Mutations in an antibody Fv against a Lactobacillaceae bleomycin resistance protein

Target, the bleomycin resistance protein (residues unprefixed): MTIKRIAHASFKVTDMAKAVAYYCDGLGFTDKFELQDDQGRPWIKYLEITPGQFLELFYDPDNQPKATHGYDLDGFLHISLEVDDIQQTKRDLEAKGLAVDSEIKYGPDYSYQLWSSDPDGNQIEFMQYTGKSLQMR

Starting Fv (heavy chain H: and light chain L:, each numbered sequentially): VH: EVQLVESGGGLVQPGGSLRLSCAASGYTFTNYGLNWVRQAPGKGLEWVGWIVIFIGYTTYAADFKRRFTFSLDTSKSTAYLQMNSLRAEDTAVYYCAKDPIPISPDDEPVGVWGQGTLVTVSS VL: DIQMTQSPSSLSASVGDRVTITCSASQDVVFNLNWYQQKPGKAPKVLIYFADNLESGVPSRFSGSGSGTDFTLTISSLQPEDFATYYCQQDFDEVSTFGQGTKVEIK

Every structure and outcome here was a computed view of the interface, not a laboratory measurement.

Candidate 1. H:Gly33His in CDR-H1 was paired with L:Val95Gln in CDR-L3. The glycine backbone had hydrogen-bonded to target Tyr110, and the valine had grazed Lys132. With these swapped in, the Fv ended up a far weaker predicted binder than the starting design, which remained the reference. No reliable pose emerged. Histidine may have crowded Tyr110 where glycine left room, but either mutation could have been responsible.

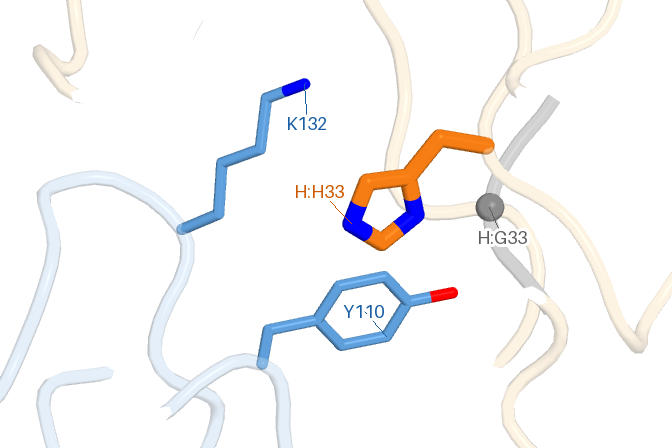
H:Gly33His is shown near Tyr110 and Lys132, with the old side chain gray, the new one orange and target residues blue. Here and below, any dashes link polar atoms that lie close in one sampled model; the text counts only contacts that most of the models share.

Candidate 2. L:Val29Ile changed a CDR-L1 residue that only brushed Tyr112. L:Phe92Met changed a CDR-L3 residue that lay against Thr130 and shared a backbone hydrogen bond with Gly131. The prediction was that the pair left binding essentially unchanged, and it was set aside. Both new residues kept the old contacts, suggesting that a ring was unnecessary at L:92. Elsewhere, L:Asp91 gained a salt bridge to Lys132, while framework L:Ser67 lost its hydrogen bond to Gln87.

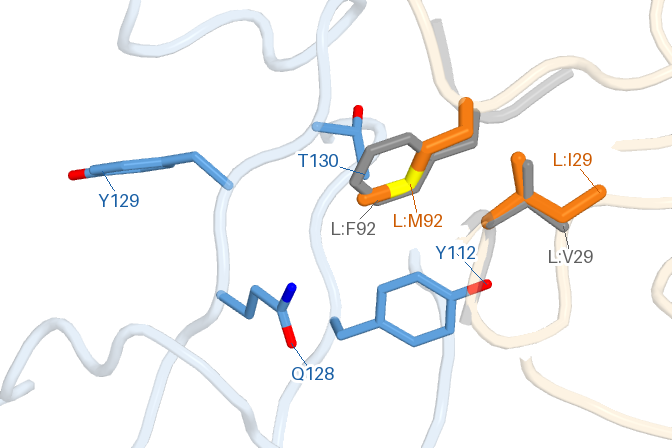
L:Phe92Met and L:Val29Ile are shown with target Tyr112, Gln128, Tyr129 and Thr130.

Candidate 3. H:Asp99Ala removed a CDR-H3 carboxylate that hydrogen-bonded to Tyr110 and rested against it. L:Phe31Tyr altered a CDR-L1 ring that packed on Gln87, Ile104 and Tyr112. In this variant, predicted recognition of the target about equalled that of the reference, which stood. Alanine made no lasting contact. Tyrosine lost Ile104 but added a hydrogen bond to Gln87, and H:Pro102 settled against Tyr106. Gains and losses may have cancelled.

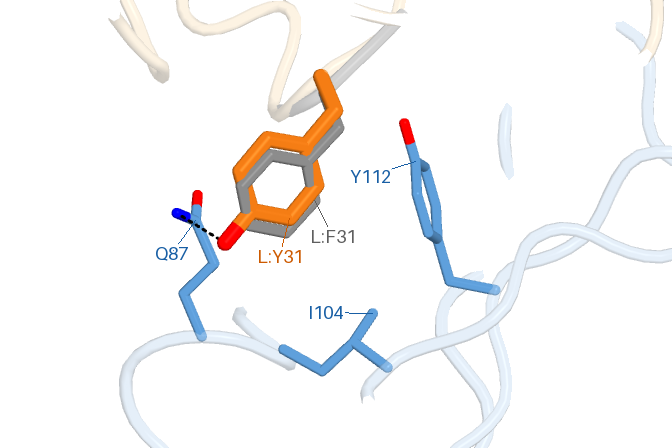
L:Phe31Tyr is shown with target Gln87, Ile104 and Tyr112.

Candidate 4. H:Trp50Phe shrank a CDR-H2 ring that lay against Tyr110 and Lys132, while L:Val30Tyr enlarged a CDR-L1 side chain nestled against Gln87 and Tyr112. Swapping in both gave a much weaker predicted binder, and neither was kept. The complex had no dependable pose. Lost aromatic surface at H:50 and crowding at L:30 were both plausible causes.

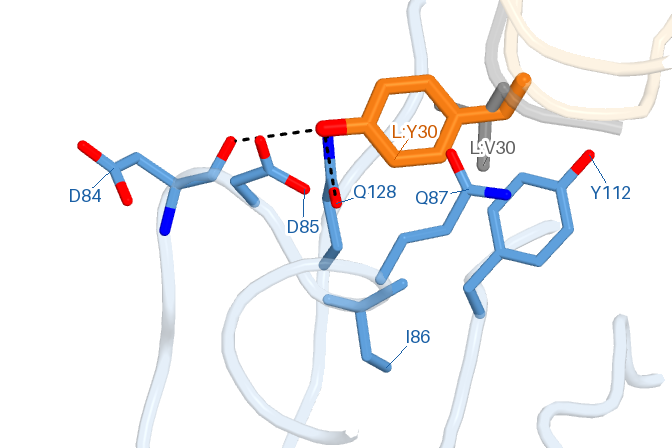
L:Val30Tyr is shown among target residues including Asp85, Ile86, Gln87 and Tyr112.

Candidate 5. L:Asp91Pro replaced a CDR-L3 residue that made only glancing contact with Tyr106 and Lys132. The expectation from modelling was that it weakened binding severely, so the reference stayed. No convincing pose was found. Proline restricts the backbone and lacks an amide hydrogen, so it may have distorted the adjoining stretch that bonded to Gly131 and Lys132. Loss of the negative charge could also have mattered.

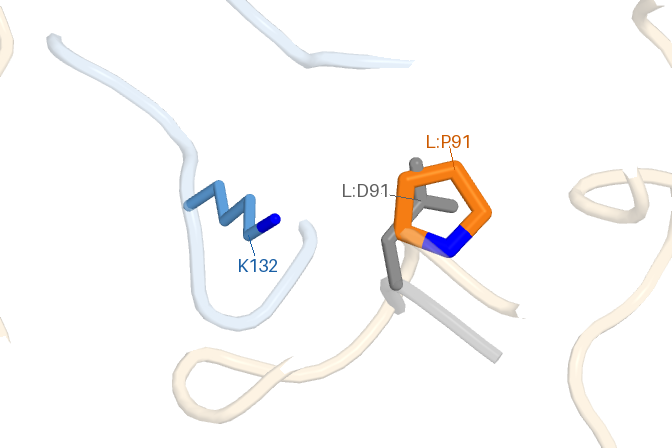
L:Asp91Pro is shown beside target Lys132.

Candidate 6. H:Asp107Glu lengthened an acidic CDR-H3 side chain that had no persistent contact with the target. In this variant, predicted recognition improved over the reference, and it became the new reference. The glutamate made no persistent contact either, so the contacts did not explain the gain. An indirect effect on loop shape was possible.

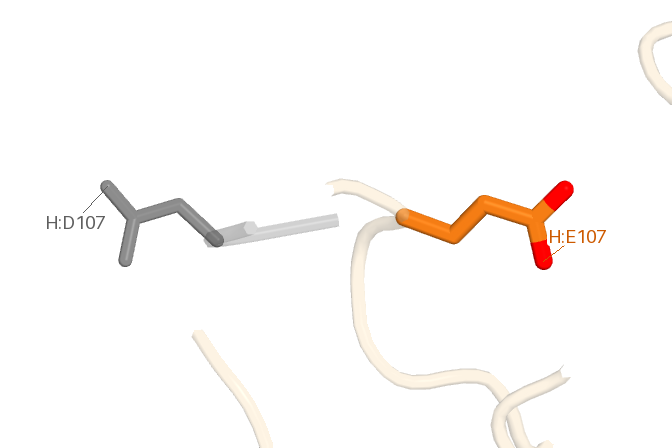
H:Asp107Glu is shown with the old binder laid onto the new pose and no target residue close enough to draw.

Candidate 7. H:Asp99Glu extended the CDR-H3 side chain that hydrogen-bonded to Tyr110. L:Asp28Ser removed a CDR-L1 charge near the similarly charged target Asp85. With both swapped in, the Fv ended up a stronger predicted binder, and both were carried forward. Glutamate kept the hydrogen bond and also packed on Tyr110, serine made no lasting contact, and L:Phe92 reached Tyr112. The H:Gly33 bond to Tyr110, the H:Val52 contact with Leu134 and the L:Glu94 salt bridge to Arg137 were lost. Longer reach or reduced repulsion could have supplied the gain.

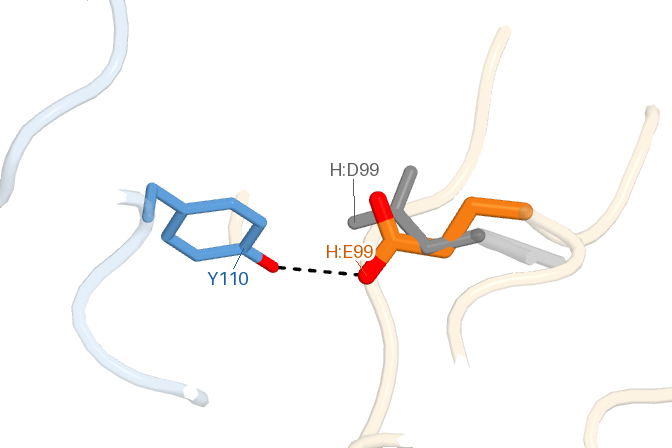
H:Asp99Glu is shown with target Tyr110.

Candidate 8. L:Val30Trp put the largest side chain at the CDR-L1 position where valine packed against Gln87 and Tyr112. The prediction was that it weakened binding sharply, and it was dropped. No trustworthy pose remained. The space between the helix bearing Gln87 and the strand bearing Tyr112 was probably too small for a ring, which would also account for candidate 4.

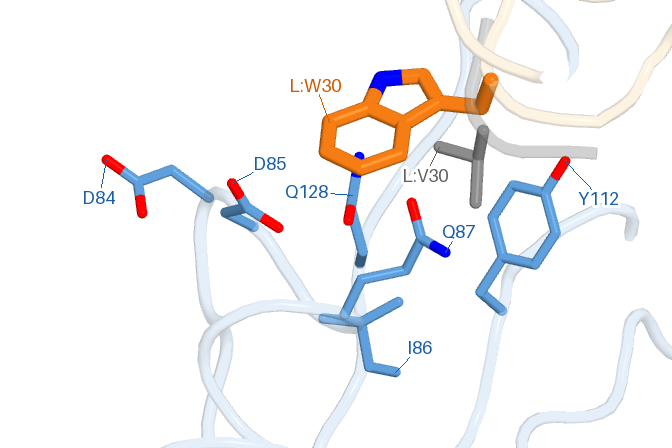
L:Val30Trp is shown among target residues including Ile86, Gln87, Tyr112 and Gln128.

Candidate 9. L:Glu94Asp shortened a CDR-L3 residue that rested on Gly131 and made a backbone hydrogen bond to Lys132. Predicted recognition in this variant was on a par with the reference, which was retained. Aspartate stayed on Gly131 but exchanged the Lys132 bond for a salt bridge to Arg137. H:Val52 gained contact with Tyr110 as H:Ile101 lost it. Either acid seemed to suit this basic stretch of the target.

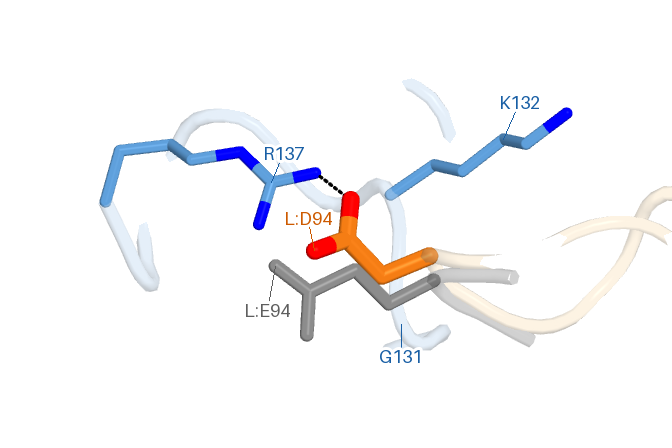
L:Glu94Asp is shown with target Gly131, Lys132 and Arg137.

Candidate 10. H:Tyr57Pro removed a CDR-H2 ring that only skimmed Arg137 in the reference. With proline swapped in, the Fv was predicted to bind much like the reference, and the mutation was not adopted. Proline packed on Arg137, H:Thr59 hydrogen-bonded to that arginine, and H:Ile55 met Leu134, while H:Ile101 lost Tyr110. This edge of the interface appeared able to rearrange at little cost.

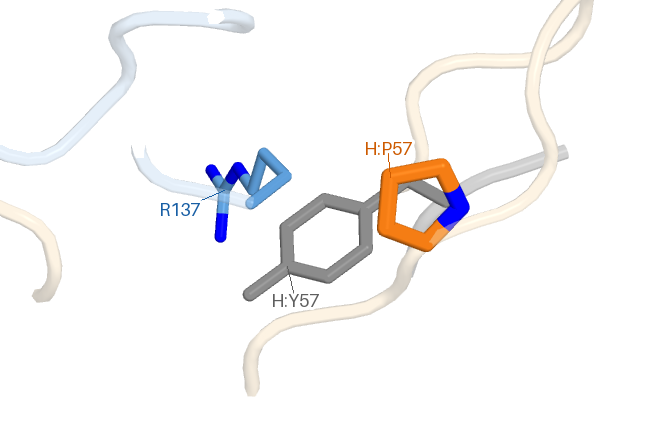
H:Tyr57Pro is shown beside target Arg137.

Candidate 11. L:Ser28Asp restored the original acid at a CDR-L1 position where serine had no stable contact. L:Phe50Met replaced a CDR-L2 ring lying against Tyr106 and Tyr112. The modelled result was that the pair strengthened binding, and it became the reference. Methionine kept both tyrosine contacts, H:Val52 met Tyr110, and L:Ser96 hydrogen-bonded to Lys132. Because the aspartate again sat near Asp85, a better fit by the flexible methionine seemed the likelier cause, although neither mutation was tested alone.

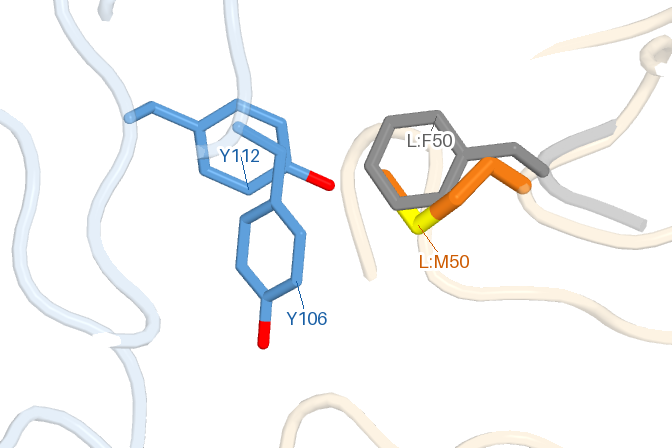
L:Phe50Met is shown with target Tyr106 and Tyr112.

Candidate 12. H:Glu99Val put a short, branched hydrophobe in place of the CDR-H3 glutamate that packed on and hydrogen-bonded to Tyr110. In this variant, predicted recognition was poorer than in the reference, so glutamate stayed. Valine made no lasting target contact, and both the H:Val52 contact with Tyr110 and the L:Ser96 bond to Lys132 disappeared. A carboxylate able to reach the tyrosine probably helped. Alanine had been tolerated in candidate 3, but in an earlier background and with a second mutation that may have compensated.

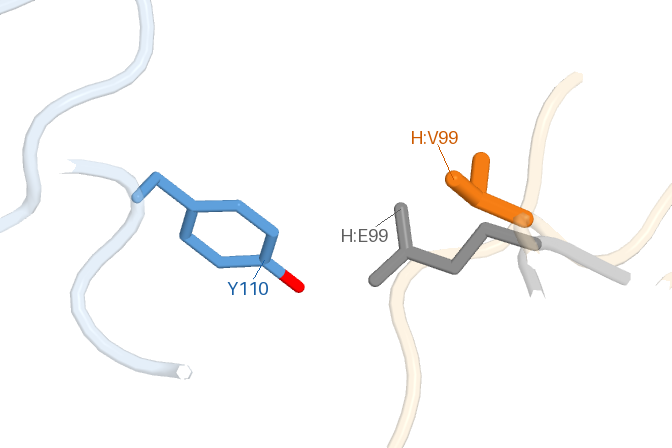
H:Glu99Val is shown with target Tyr110.

Candidate 13. L:Phe31Gln replaced the CDR-L1 ring on Gln87 and Tyr112, and L:Met50Ile replaced the CDR-L2 side chain spanning Tyr106 and Tyr112. Swapping in the two left a far weaker predicted binder, and both were discarded. Glutamine kept its packing and backbone bond with Tyr112 but lost Gln87, while isoleucine reached only Tyr106. L:Asp91 gained a salt bridge to Lys132 as L:Ser96 lost its bond there. Thinner packing around Tyr112 and Gln87 was the likely cost, though each mutation's share was unknown.

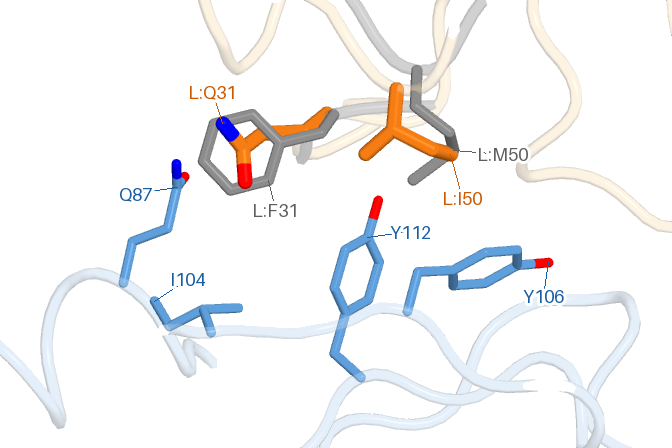
L:Phe31Gln and L:Met50Ile are shown with target Gln87, Ile104, Tyr106 and Tyr112.

Candidate 14. H:Ile101Val trimmed a CDR-H3 side chain resting on Tyr106, and L:Val30Thr added polarity at the CDR-L1 position against Gln87 and Tyr112. The prediction was that together they weakened binding greatly, so the reference held. H:Val101 still touched Tyr106. L:Thr30 packed on and hydrogen-bonded to Tyr112 but lost Gln87, and the L:Ser96 bond to Lys132 vanished. The L:30 site may have needed a nonpolar residue as well as a small one, although the shorter side chain at H:101 could also have contributed.

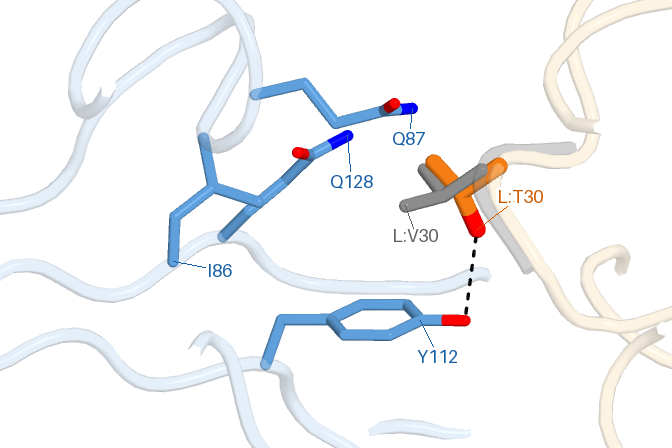
L:Val30Thr is shown with target Ile86, Gln87, Tyr112 and Gln128.

Candidate 15. H:Pro100Arg changed a CDR-H3 residue without steady target contact, and L:Asp91Glu lengthened the CDR-L3 acid that brushed Tyr106 and Lys132. Predicted recognition in this variant roughly matched the reference, which was kept. Arginine found no stable partner, and glutamate remained at the margin. H:Ile101 gained Pro108 and L:Phe31 gained Ile104, while L:Asn32 lost a hydrogen bond to Tyr106, shifts that apparently balanced.

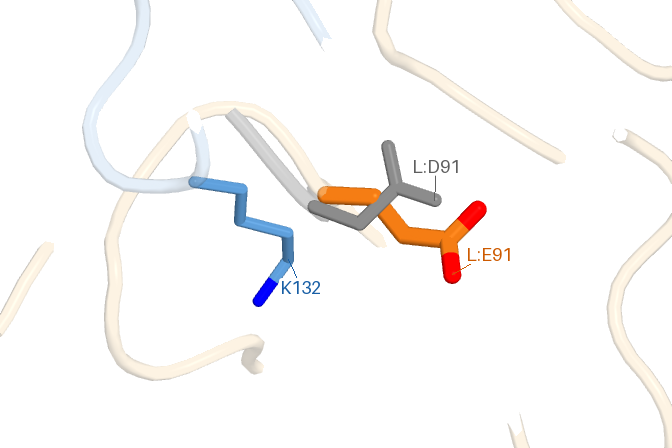
L:Asp91Glu is shown beside target Lys132.

Candidate 16. L:Asp91Glu was made alone, again replacing the aspartate that lightly touched Tyr106 and Lys132. With it swapped in, the Fv was expected to bind about as well as the reference, and it was not carried forward. Glutamate made the same faint contacts. The position thus seemed to accept either acid, though not proline, and the comparison suggested that H:Pro100Arg had done little.

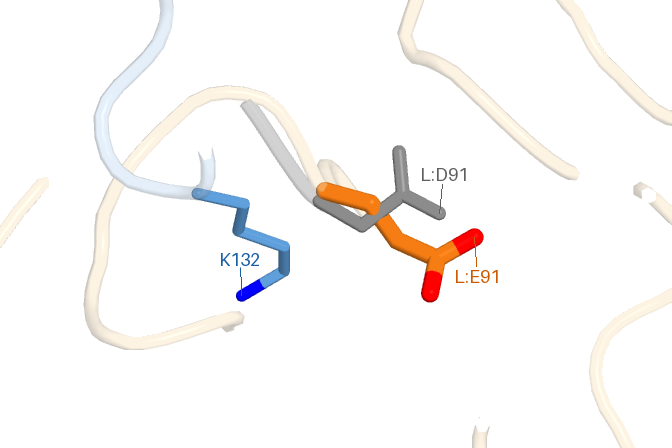
L:Asp91Glu, as a single mutation, is shown with target Lys132.

The best design overall was candidate 11, which differed from the start by H:Asp99Glu, H:Asp107Glu and L:Phe50Met. It was predicted to bind far better than the starting Fv, with moderate confidence in the modelled interface.

Final Fv: VH: EVQLVESGGGLVQPGGSLRLSCAASGYTFTNYGLNWVRQAPGKGLEWVGWIVIFIGYTTYAADFKRRFTFSLDTSKSTAYLQMNSLRAEDTAVYYCAKEPIPISPDEEPVGVWGQGTLVTVSS VL: DIQMTQSPSSLSASVGDRVTITCSASQDVVFNLNWYQQKPGKAPKVLIYMADNLESGVPSRFSGSGSGTDFTLTISSLQPEDFATYYCQQDFDEVSTFGQGTKVEIK

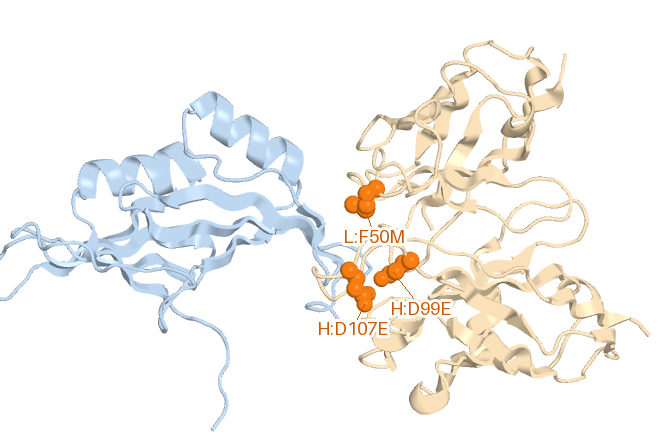
The final complex is shown with the target pale blue, the binder pale orange and side chains that differ from the start as orange spheres.

The predictions favored a binder that covered the target's three strand tyrosines and neighboring Gln87. Around Tyr112 and Gln87, they favored compact, nonpolar valine at L:30 and an aromatic ring at L:31. L:Asn32 hydrogen-bonded to Tyr106 and Tyr112, methionine at L:50 spanned both, and H:Ile101 rested on Tyr106. At Tyr110, the preferred arrangement combined glutamate at H:99 with packing from H:Trp50 and H:Val52. Glutamate was also favored at H:107, for reasons the contacts did not reveal.

CDR-L3 held the Thr130 to Lys132 loop largely through backbone hydrogen bonds, and it tolerated methionine at L:92 and either acid at L:91 or L:94. The clearest things to avoid were a bulky ring at L:30, proline at L:91 and valine at H:99. The predictions also disfavored H:Gly33His with L:Val95Gln, L:Phe31Gln with L:Met50Ile, and H:Ile101Val with L:Val30Thr, but only as pairs. Extra salt bridges to Lys132 or Arg137 came with no predicted gain, so the results favored preserving close packing on the tyrosines over adding charge pairs at the edge.